# Substitutions in a nanobody against CutA

The target was the divalent-cation tolerance protein CutA from Roseobacteraceae.

Target sequence: MTQPPPMGAVGAAKTRGVSARHNLPVDLNTGVTDHPVMHIIDIWVNCPSIDTADAITDALLDQQLIACANRYAPIQSAYVWDGGIQREQEHPLLLKTRADLAQQVEDAVRALHPYDVPPIIRIEATANADYLAWVHAVTRSM

Starting nanobody, numbered sequentially along the chain: DVQLQASGGGSVQAGGSLRLSCVASQNIDDLLGMGWYRQVPGSQRERVALIWSTYIDYAGSVEGRFTISRDNAKNSIYLQMNNLKPEDSAVYYCRAKGYGSYWGQGTQVTVSS

Co-folded model of the target and the binder:
Amino acid sequence: MTQPPPMGAVGAAKTRGVSARHNLPVDLNTGVTDHPVMHIIDIWVNCPSIDTADAITDALLDQQLIACANRYAPIQSAYVWDGGIQREQEHPLLLKTRADLAQQVEDAVRALHPYDVPPIIRIEATANADYLAWVHAVTRSM
Amino acid sequence: DVQLQASGGGSVQAGGSLRLSCVASQNIDDLLGMGWYRQVPGSQRERVALIWSTYIDYAGSVEGRFTISRDNAKNSIYLQMNNLKPEDSAVYYCRAKGYGSYWGQGTQVTVSS
């Protein structure tokens, strides 16, 4: 039985402020980005309750769509809705998977999440090679 | 735009059973998930049951008594409600998720002591 790695990988290999002019390929149709990408992807979801976060976690692990989930302590969210600033408690959930599973994870979260428009944010990341290998080994084949 | 038509509500004594039906106006294979919610006057709607692919989830208060099912050929979901209790009395709504979120009209369930 494989034990999941420590959750310290959450902060690994973040790319912020990378400009499309400098580092990303520009492709209007296809091109260099149509190769399979085996990077880890972090998918952040704010949930209205622990029960929602746990249901998403259990369903996605059971279906091997994610390698692990981190449920964070509650946060105070502020946002604009219906012409005003709203404030409410939310429960952040971090889902770690392969980039090629990201759309299937999004579809699953949409099905399970009670919001009409759930916040589902993808962040591409690189990580140590043995962690990436483990993520691949515990998630389903395409 | 998905239209949902819920039916099957009614009055029953505690311990009885009811079966709710919800028919969708389009192929439910194209939807991401469907479920049942209920609302008691003065409260927010609460999710009772959810079905998505092979995944099923129930509220703790109904687990073991209620069963959600799907019939793709009839574009329908169902809620079999057994061993009903007075606290199950509510308006029940079906909901579908896809590119949007869609609600059916409610059907009243009343469970008397």

All structures and outcomes below were computed, not measured, and remain unverified predictions.

## Candidate 1: p.Asp57His

Binder Asp57, in CDR2, had no stable contact with the target. Introducing p.Asp57His was predicted to raise binding greatly, and this candidate became the reference, the design to build on and compare against.

His57 hydrogen-bonded to target Asp51 and packed against Asp51 and Ala55. Binder Trp52 gained contact with target Ala59, and binder Tyr55 with target Ala55 and Asp58, while binder Leu32 lost its packing. Replacing a negative charge near an acidic helix with a hydrogen-bond donor probably helped.

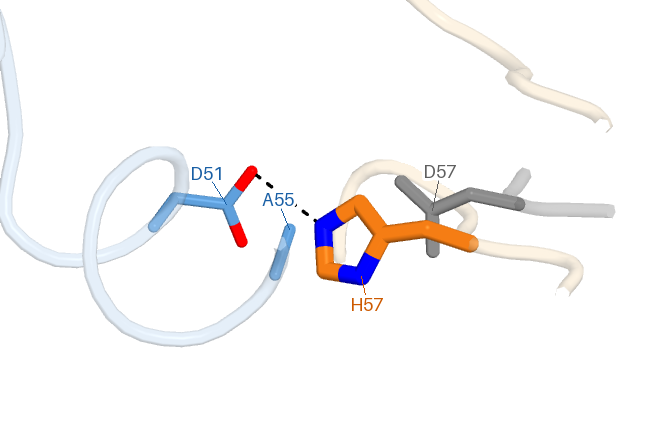
The p.Asp57His site, with the old side chain gray, the new one orange, and target Asp51 and Ala55 blue. Throughout, dashed lines are the polar contacts of just the one model drawn; the text follows the consensus of the predictions, so the two can differ.

## Candidate 2: p.Trp52Ile

Binder Trp52, in CDR2, lay against target Ala59, Gln63, Ala108, Ala111 and Leu112. Introducing isoleucine sharply lowered predicted affinity. No reliable binding pose emerged, perhaps because isoleucine could not span this largely nonpolar patch.

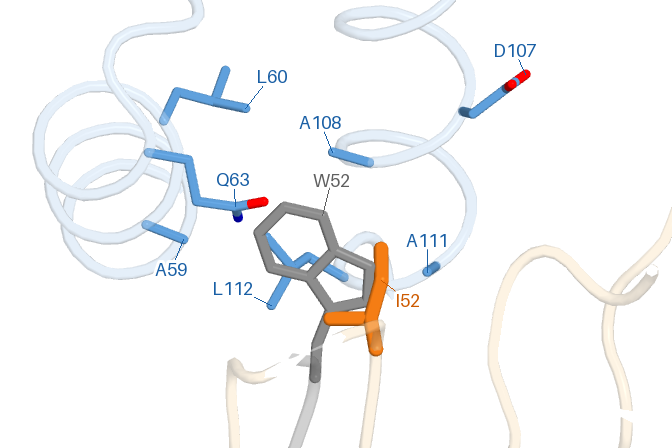
The p.Trp52Ile site with target Ala59, Gln63, Ala108, Ala111 and Leu112.

## Candidate 3: p.Lys97Arg

Binder Lys97, in CDR3, hydrogen-bonded to the backbone of target Arg110, His113 and Tyr115 and touched Ala111. With arginine there, the binder was expected to grip far more loosely than the reference. Its placement was uncertain. Charge was conserved, suggesting that lysine's compact tip mattered.

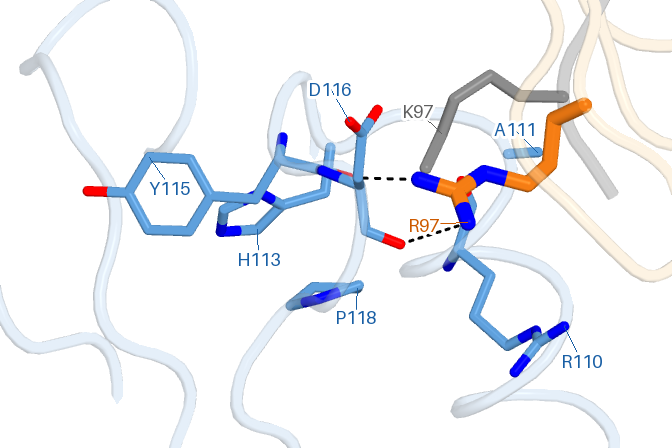
The p.Lys97Arg site with target Arg110, His113 and Tyr115.

## Candidate 4: p.Gly98Ala

Binder Gly98, in CDR3, only grazed target Arg110. Following p.Gly98Ala, modelled binding was much weaker. No dependable pose resulted, and glycine's slight contact did not explain the loss.

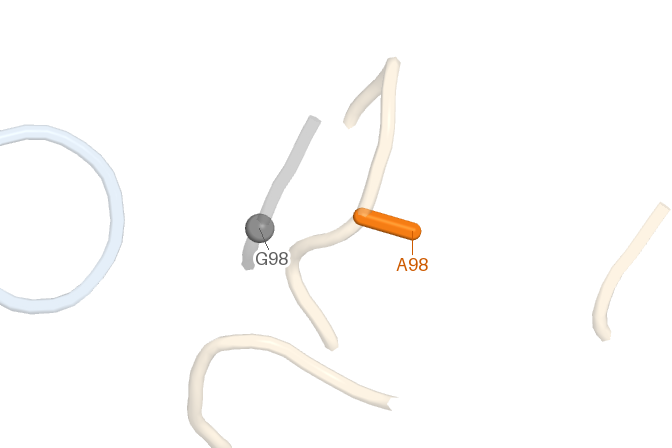
The p.Gly98Ala site, with no target residue near enough to draw.

## Candidate 5: p.Tyr99Lys

Binder Tyr99, in CDR3, lightly touched target Gln103, Asp107 and Arg110. Introducing lysine was predicted to lower binding greatly. Lys99 brushed only Arg110; losing the aromatic ring may have cost more than those light contacts suggested.

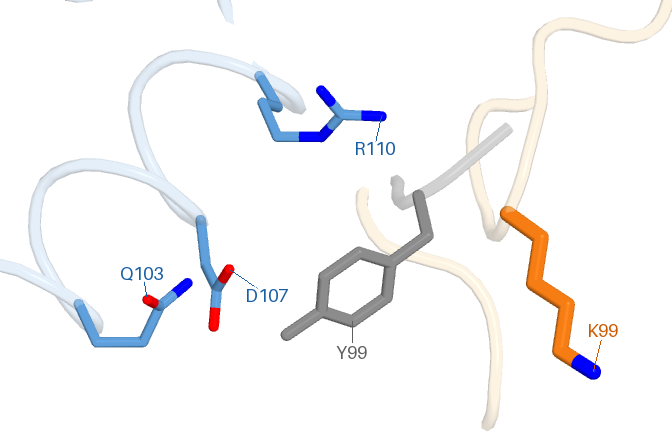
The p.Tyr99Lys site with target Gln103, Asp107 and Arg110.

## Candidate 6: p.Tyr99Asn

The same tyrosine, beside target Gln103, Asp107 and Arg110, became asparagine. This substitution sharply lowered computed affinity. Asn99 made no lasting contact, although binder Leu32 gained packing against target Ala111 and binder Tyr55 hydrogen-bonded to the target's Ala55 backbone. Again, the missing ring was a plausible cause.

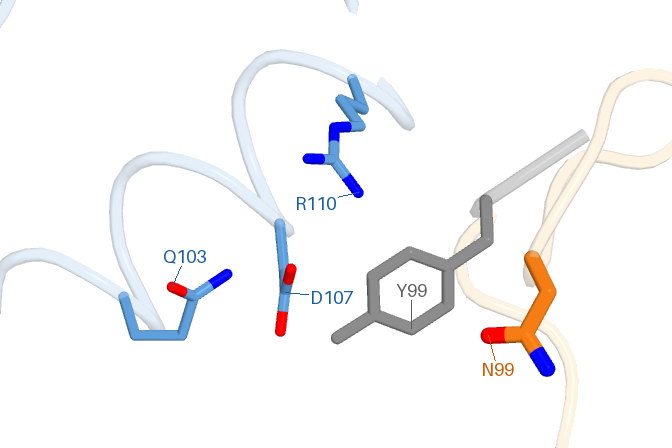
The p.Tyr99Asn site with target Gln103, Asp107 and Arg110.

## Candidate 7: p.Trp52Tyr + p.Gly98Ser

Binder Trp52 covered the patch around target Leu112, and Gly98 grazed target Arg110. Once both were replaced, the predicted grip was far looser than the reference's. The pose was unresolved. Tyrosine's smaller ring may have fitted poorly, but the effects were not separated.

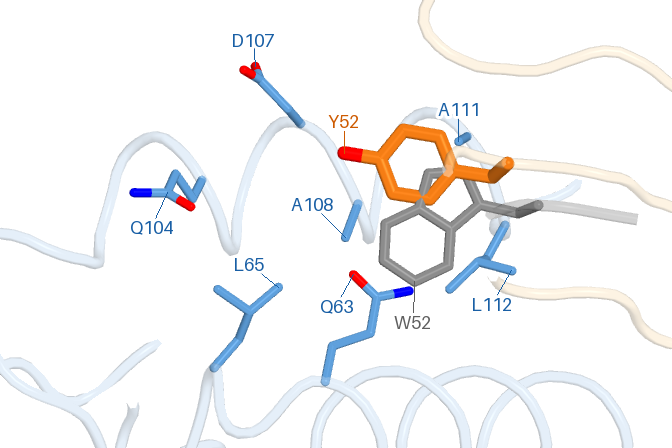
The p.Trp52Tyr site with target Gln63, Ala108, Ala111 and Leu112.

## Candidate 8: p.Arg95Gly

Binder Arg95, in CDR3, formed a salt bridge with target Asp116 and hydrogen-bonded to the backbone of Pro114 in the same loop. Following p.Arg95Gly, the binder was predicted to bind much more weakly. It had no trustworthy pose, probably because glycine could supply neither interaction.

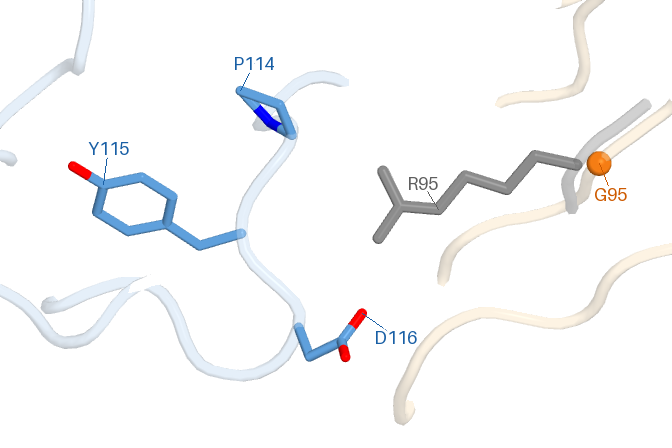
The p.Arg95Gly site with target Pro114, Tyr115 and Asp116.

## Candidate 9: p.His57Thr

Binder His57 hydrogen-bonded to target Asp51 and rested against Ala55. Introducing threonine was expected to lower binding greatly. The binder could not be placed reliably; threonine was perhaps too short to reach Asp51.

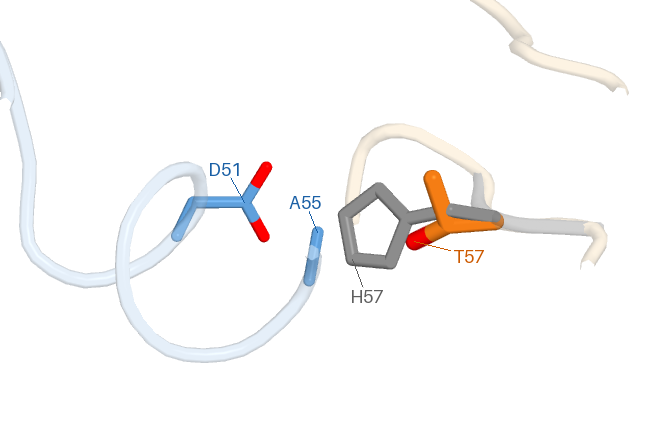
The p.His57Thr variant laid onto the reference pose, with target Asp51 and Ala55.

## Candidate 10: p.Tyr55Phe + p.Gly98Glu

Binder Tyr55, in CDR2, packed against target Ala55, Asp58 and Ala59, while binder Gly98 grazed target Arg110. Introducing both substitutions lowered predicted affinity. Phe55 kept that packing and added target Leu112, and Glu98 still only brushed Arg110. These contacts did not explain the decline.

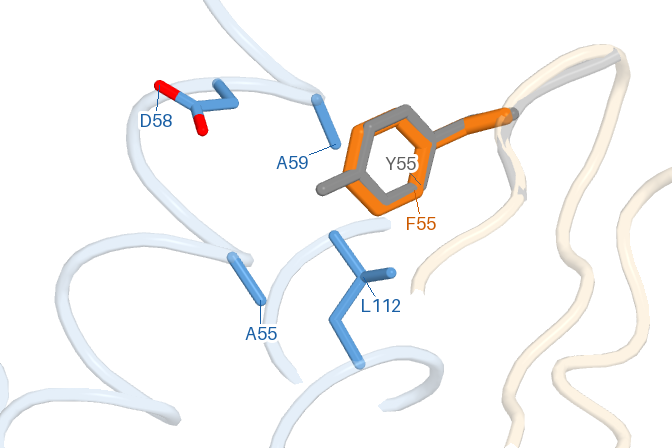
The p.Tyr55Phe site, with the old binder laid onto the new pose, beside target Ala55, Asp58, Ala59 and Leu112.

## Candidate 11: p.Leu32Phe + p.Gly98Ser

Binder Leu32, in CDR1, and Gly98 made glancing contact with target Ala111 and Arg110, respectively. Once both were replaced, the binder was expected to grip about as tightly as the reference, which was retained.

Phe32 grazed Ala111, Ser98 grazed Arg110 and Ala111, and binder Tyr99 gained a hydrogen bond to target Gln103. Glycine thus seemed dispensable at position 98, at least in this pairing.

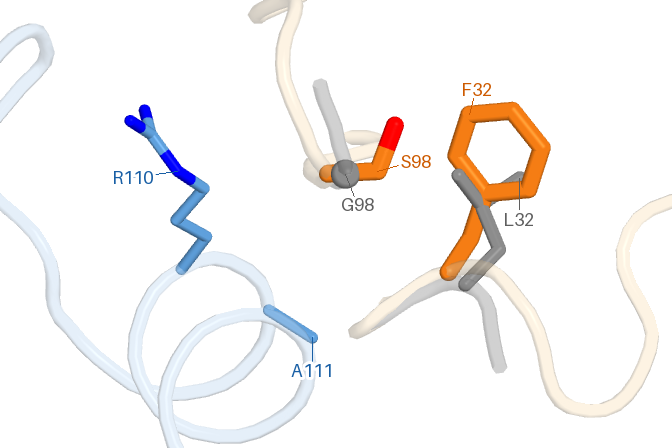
The p.Leu32Phe + p.Gly98Ser sites with target Arg110 and Ala111.

## Candidate 12: p.Trp52Tyr + p.Lys97Arg

Binder Trp52 covered the target's nonpolar patch, and Lys97 bonded to the backbone around target His113. Following both substitutions, computed binding was much weaker. No convincing pose formed. Arginine alone had been damaging and could have accounted for this, leaving tyrosine's share unknown.

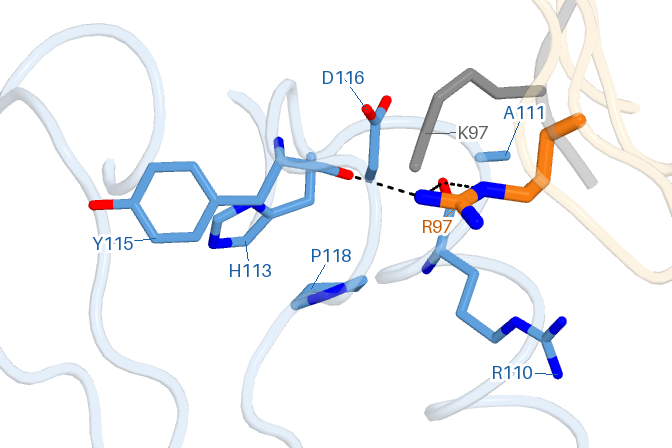
The p.Lys97Arg site with target Arg110, His113 and Tyr115.

## Candidate 13: p.Tyr55His + p.Gly98Asp

Binder Tyr55 lay on target Ala55, Asp58 and Ala59, and binder Gly98 skimmed target Arg110. Introducing the pair was predicted to lower binding greatly. The pose was uncertain. Histidine may have packed less well, or aspartate may have disturbed CDR3.

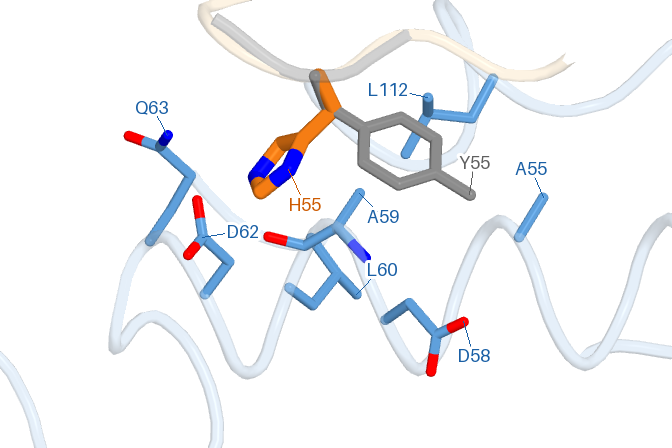
The p.Tyr55His site, with the variant laid onto the reference pose, beside target Ala55, Asp58 and Ala59.

## Candidate 14: p.Arg95Ile

Binder Arg95 engaged target Asp116 and the Pro114 backbone. Introducing isoleucine sharply lowered modelled affinity. No reliable placement emerged, suggesting that nonpolar bulk could not replace charge and hydrogen bonding.

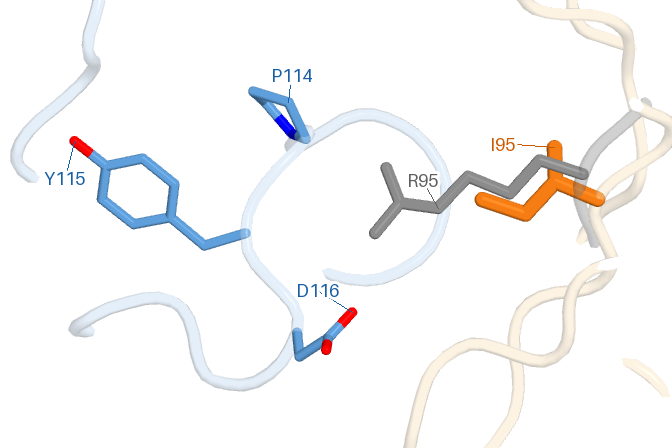
The p.Arg95Ile site with target Pro114, Tyr115 and Asp116.

## Candidate 15: p.Arg95Lys + p.Lys97Thr

Binder Arg95 and Lys97 held the target stretch from Arg110 to Asp116. With both replaced, the expected grip was far looser than the reference's. The pose was unresolved. Shorter side chains may have missed their partners, although neither substitution was tested alone.

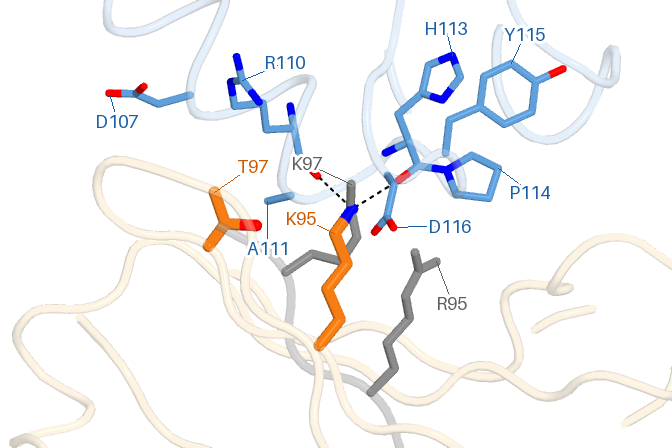
The p.Arg95Lys + p.Lys97Thr sites with target Arg110, His113, Pro114, Tyr115 and Asp116.

## Candidate 16: p.Gly33Ser + p.Tyr55Phe

Binder Gly33, in CDR1, scarcely reached target Ala111, while binder Tyr55 rested on target Ala55, Asp58 and Ala59. Following both substitutions, the binder was predicted to bind more strongly and became the reference.

Ser33 packed against Ala111 and hydrogen-bonded to its backbone, and Phe55 added target Leu112. Binder Tyr99 gained a hydrogen bond to target Gln103 and packing against Asp107, while binder Thr54 lost its hydrogen bond to target Gln63. The backbone bond and wider nonpolar contact may both have helped, but neither substitution was isolated.

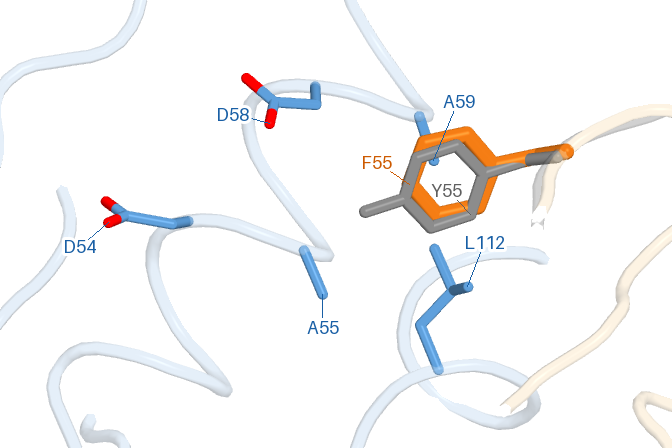
The p.Tyr55Phe site with target Ala55, Asp58, Ala59 and Leu112.

## Candidate 17: p.Ala59Asn + p.Lys97Glu

The binder's own Ala59, in CDR2, brushed target Asp51, and binder Lys97 donated hydrogen bonds to the target backbone. Introducing the pair was predicted to lower binding greatly. No dependable pose remained. Glutamate cannot donate those bonds, a likely cause, though asparagine may have contributed.

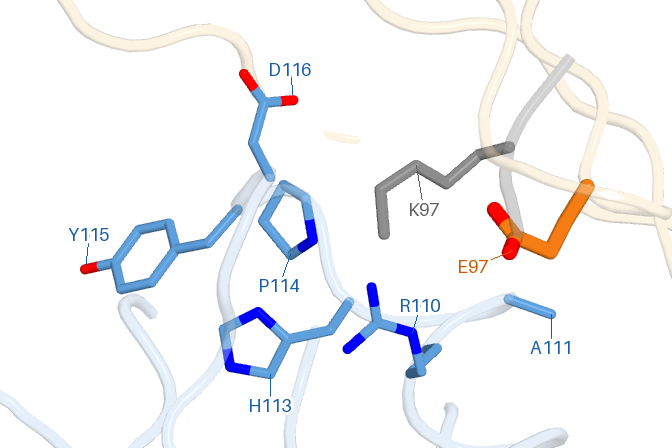
The p.Lys97Glu site with target Arg110, His113, Tyr115 and Asp116.

## Candidate 18: p.Lys97Arg

In the updated reference, binder Lys97 still bonded to the backbone of target Arg110, His113 and Tyr115. Introducing arginine sharply lowered predicted affinity.

Arg97 bonded to the backbone of target Arg110, Tyr115 and Asp116, but missed His113 and brought its charge near the positive Arg110. Binder Tyr99 also lost its bond to target Gln103. Altered geometry and repulsion probably outweighed the added packing against target Arg110 and Asp116.

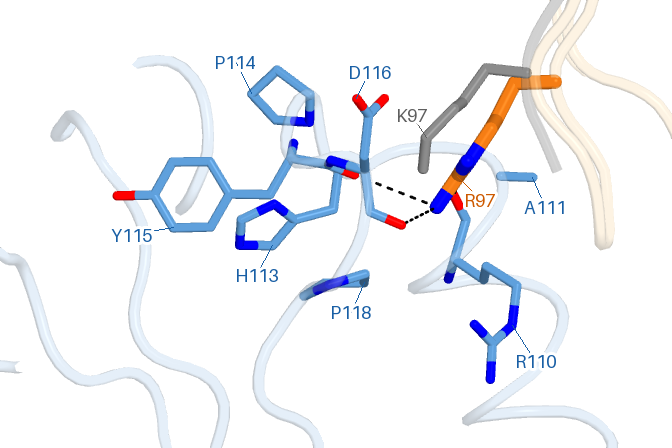
The p.Lys97Arg site with target Arg110, His113, Tyr115 and Asp116.

## The final design: p.Gly33Ser + p.Tyr55Phe + p.Asp57His

Candidate 16 was the best overall, with a confidently modelled interface and far stronger predicted binding than the starting nanobody.

Final sequence: DVQLQASGGGSVQAGGSLRLSCVASQNIDDLLSMGWYRQVPGSQRERVALIWSTFIHYAGSVEGRFTISRDNAKNSIYLQMNNLKPEDSAVYYCRAKGYGSYWGQGTQVTVSS

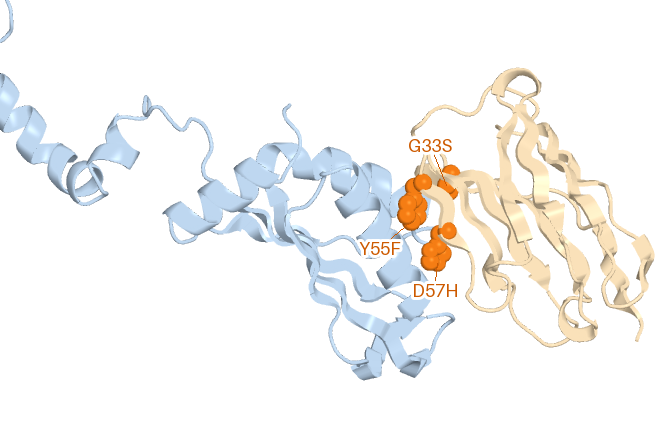
The final complex, with the target pale blue, the binder pale orange and the substituted side chains as orange spheres.

## What the predictions favored

Against the target's helices, the predictions favored a broad aromatic ring at binder position 52 and histidine at 57, facing target Asp51. Binder Ser33 and Phe55 were favored as a pair, and Tyr99 over lysine or asparagine. Along the target's loop, they favored binder Arg95 for its salt bridge and Lys97 for its backbone hydrogen bonds. Binder Arg47 and Leu50 contacted target Leu112, and binder Ser101 bonded to target Asp116, but none was varied.

The binder changes to avoid were shrinking Trp52, placing aspartate or threonine at 57, removing the charge of Arg95, and replacing Lys97, even with arginine. Position 98 also called for caution despite its slight contact: only serine, alongside Phe32, matched glycine in predicted binding.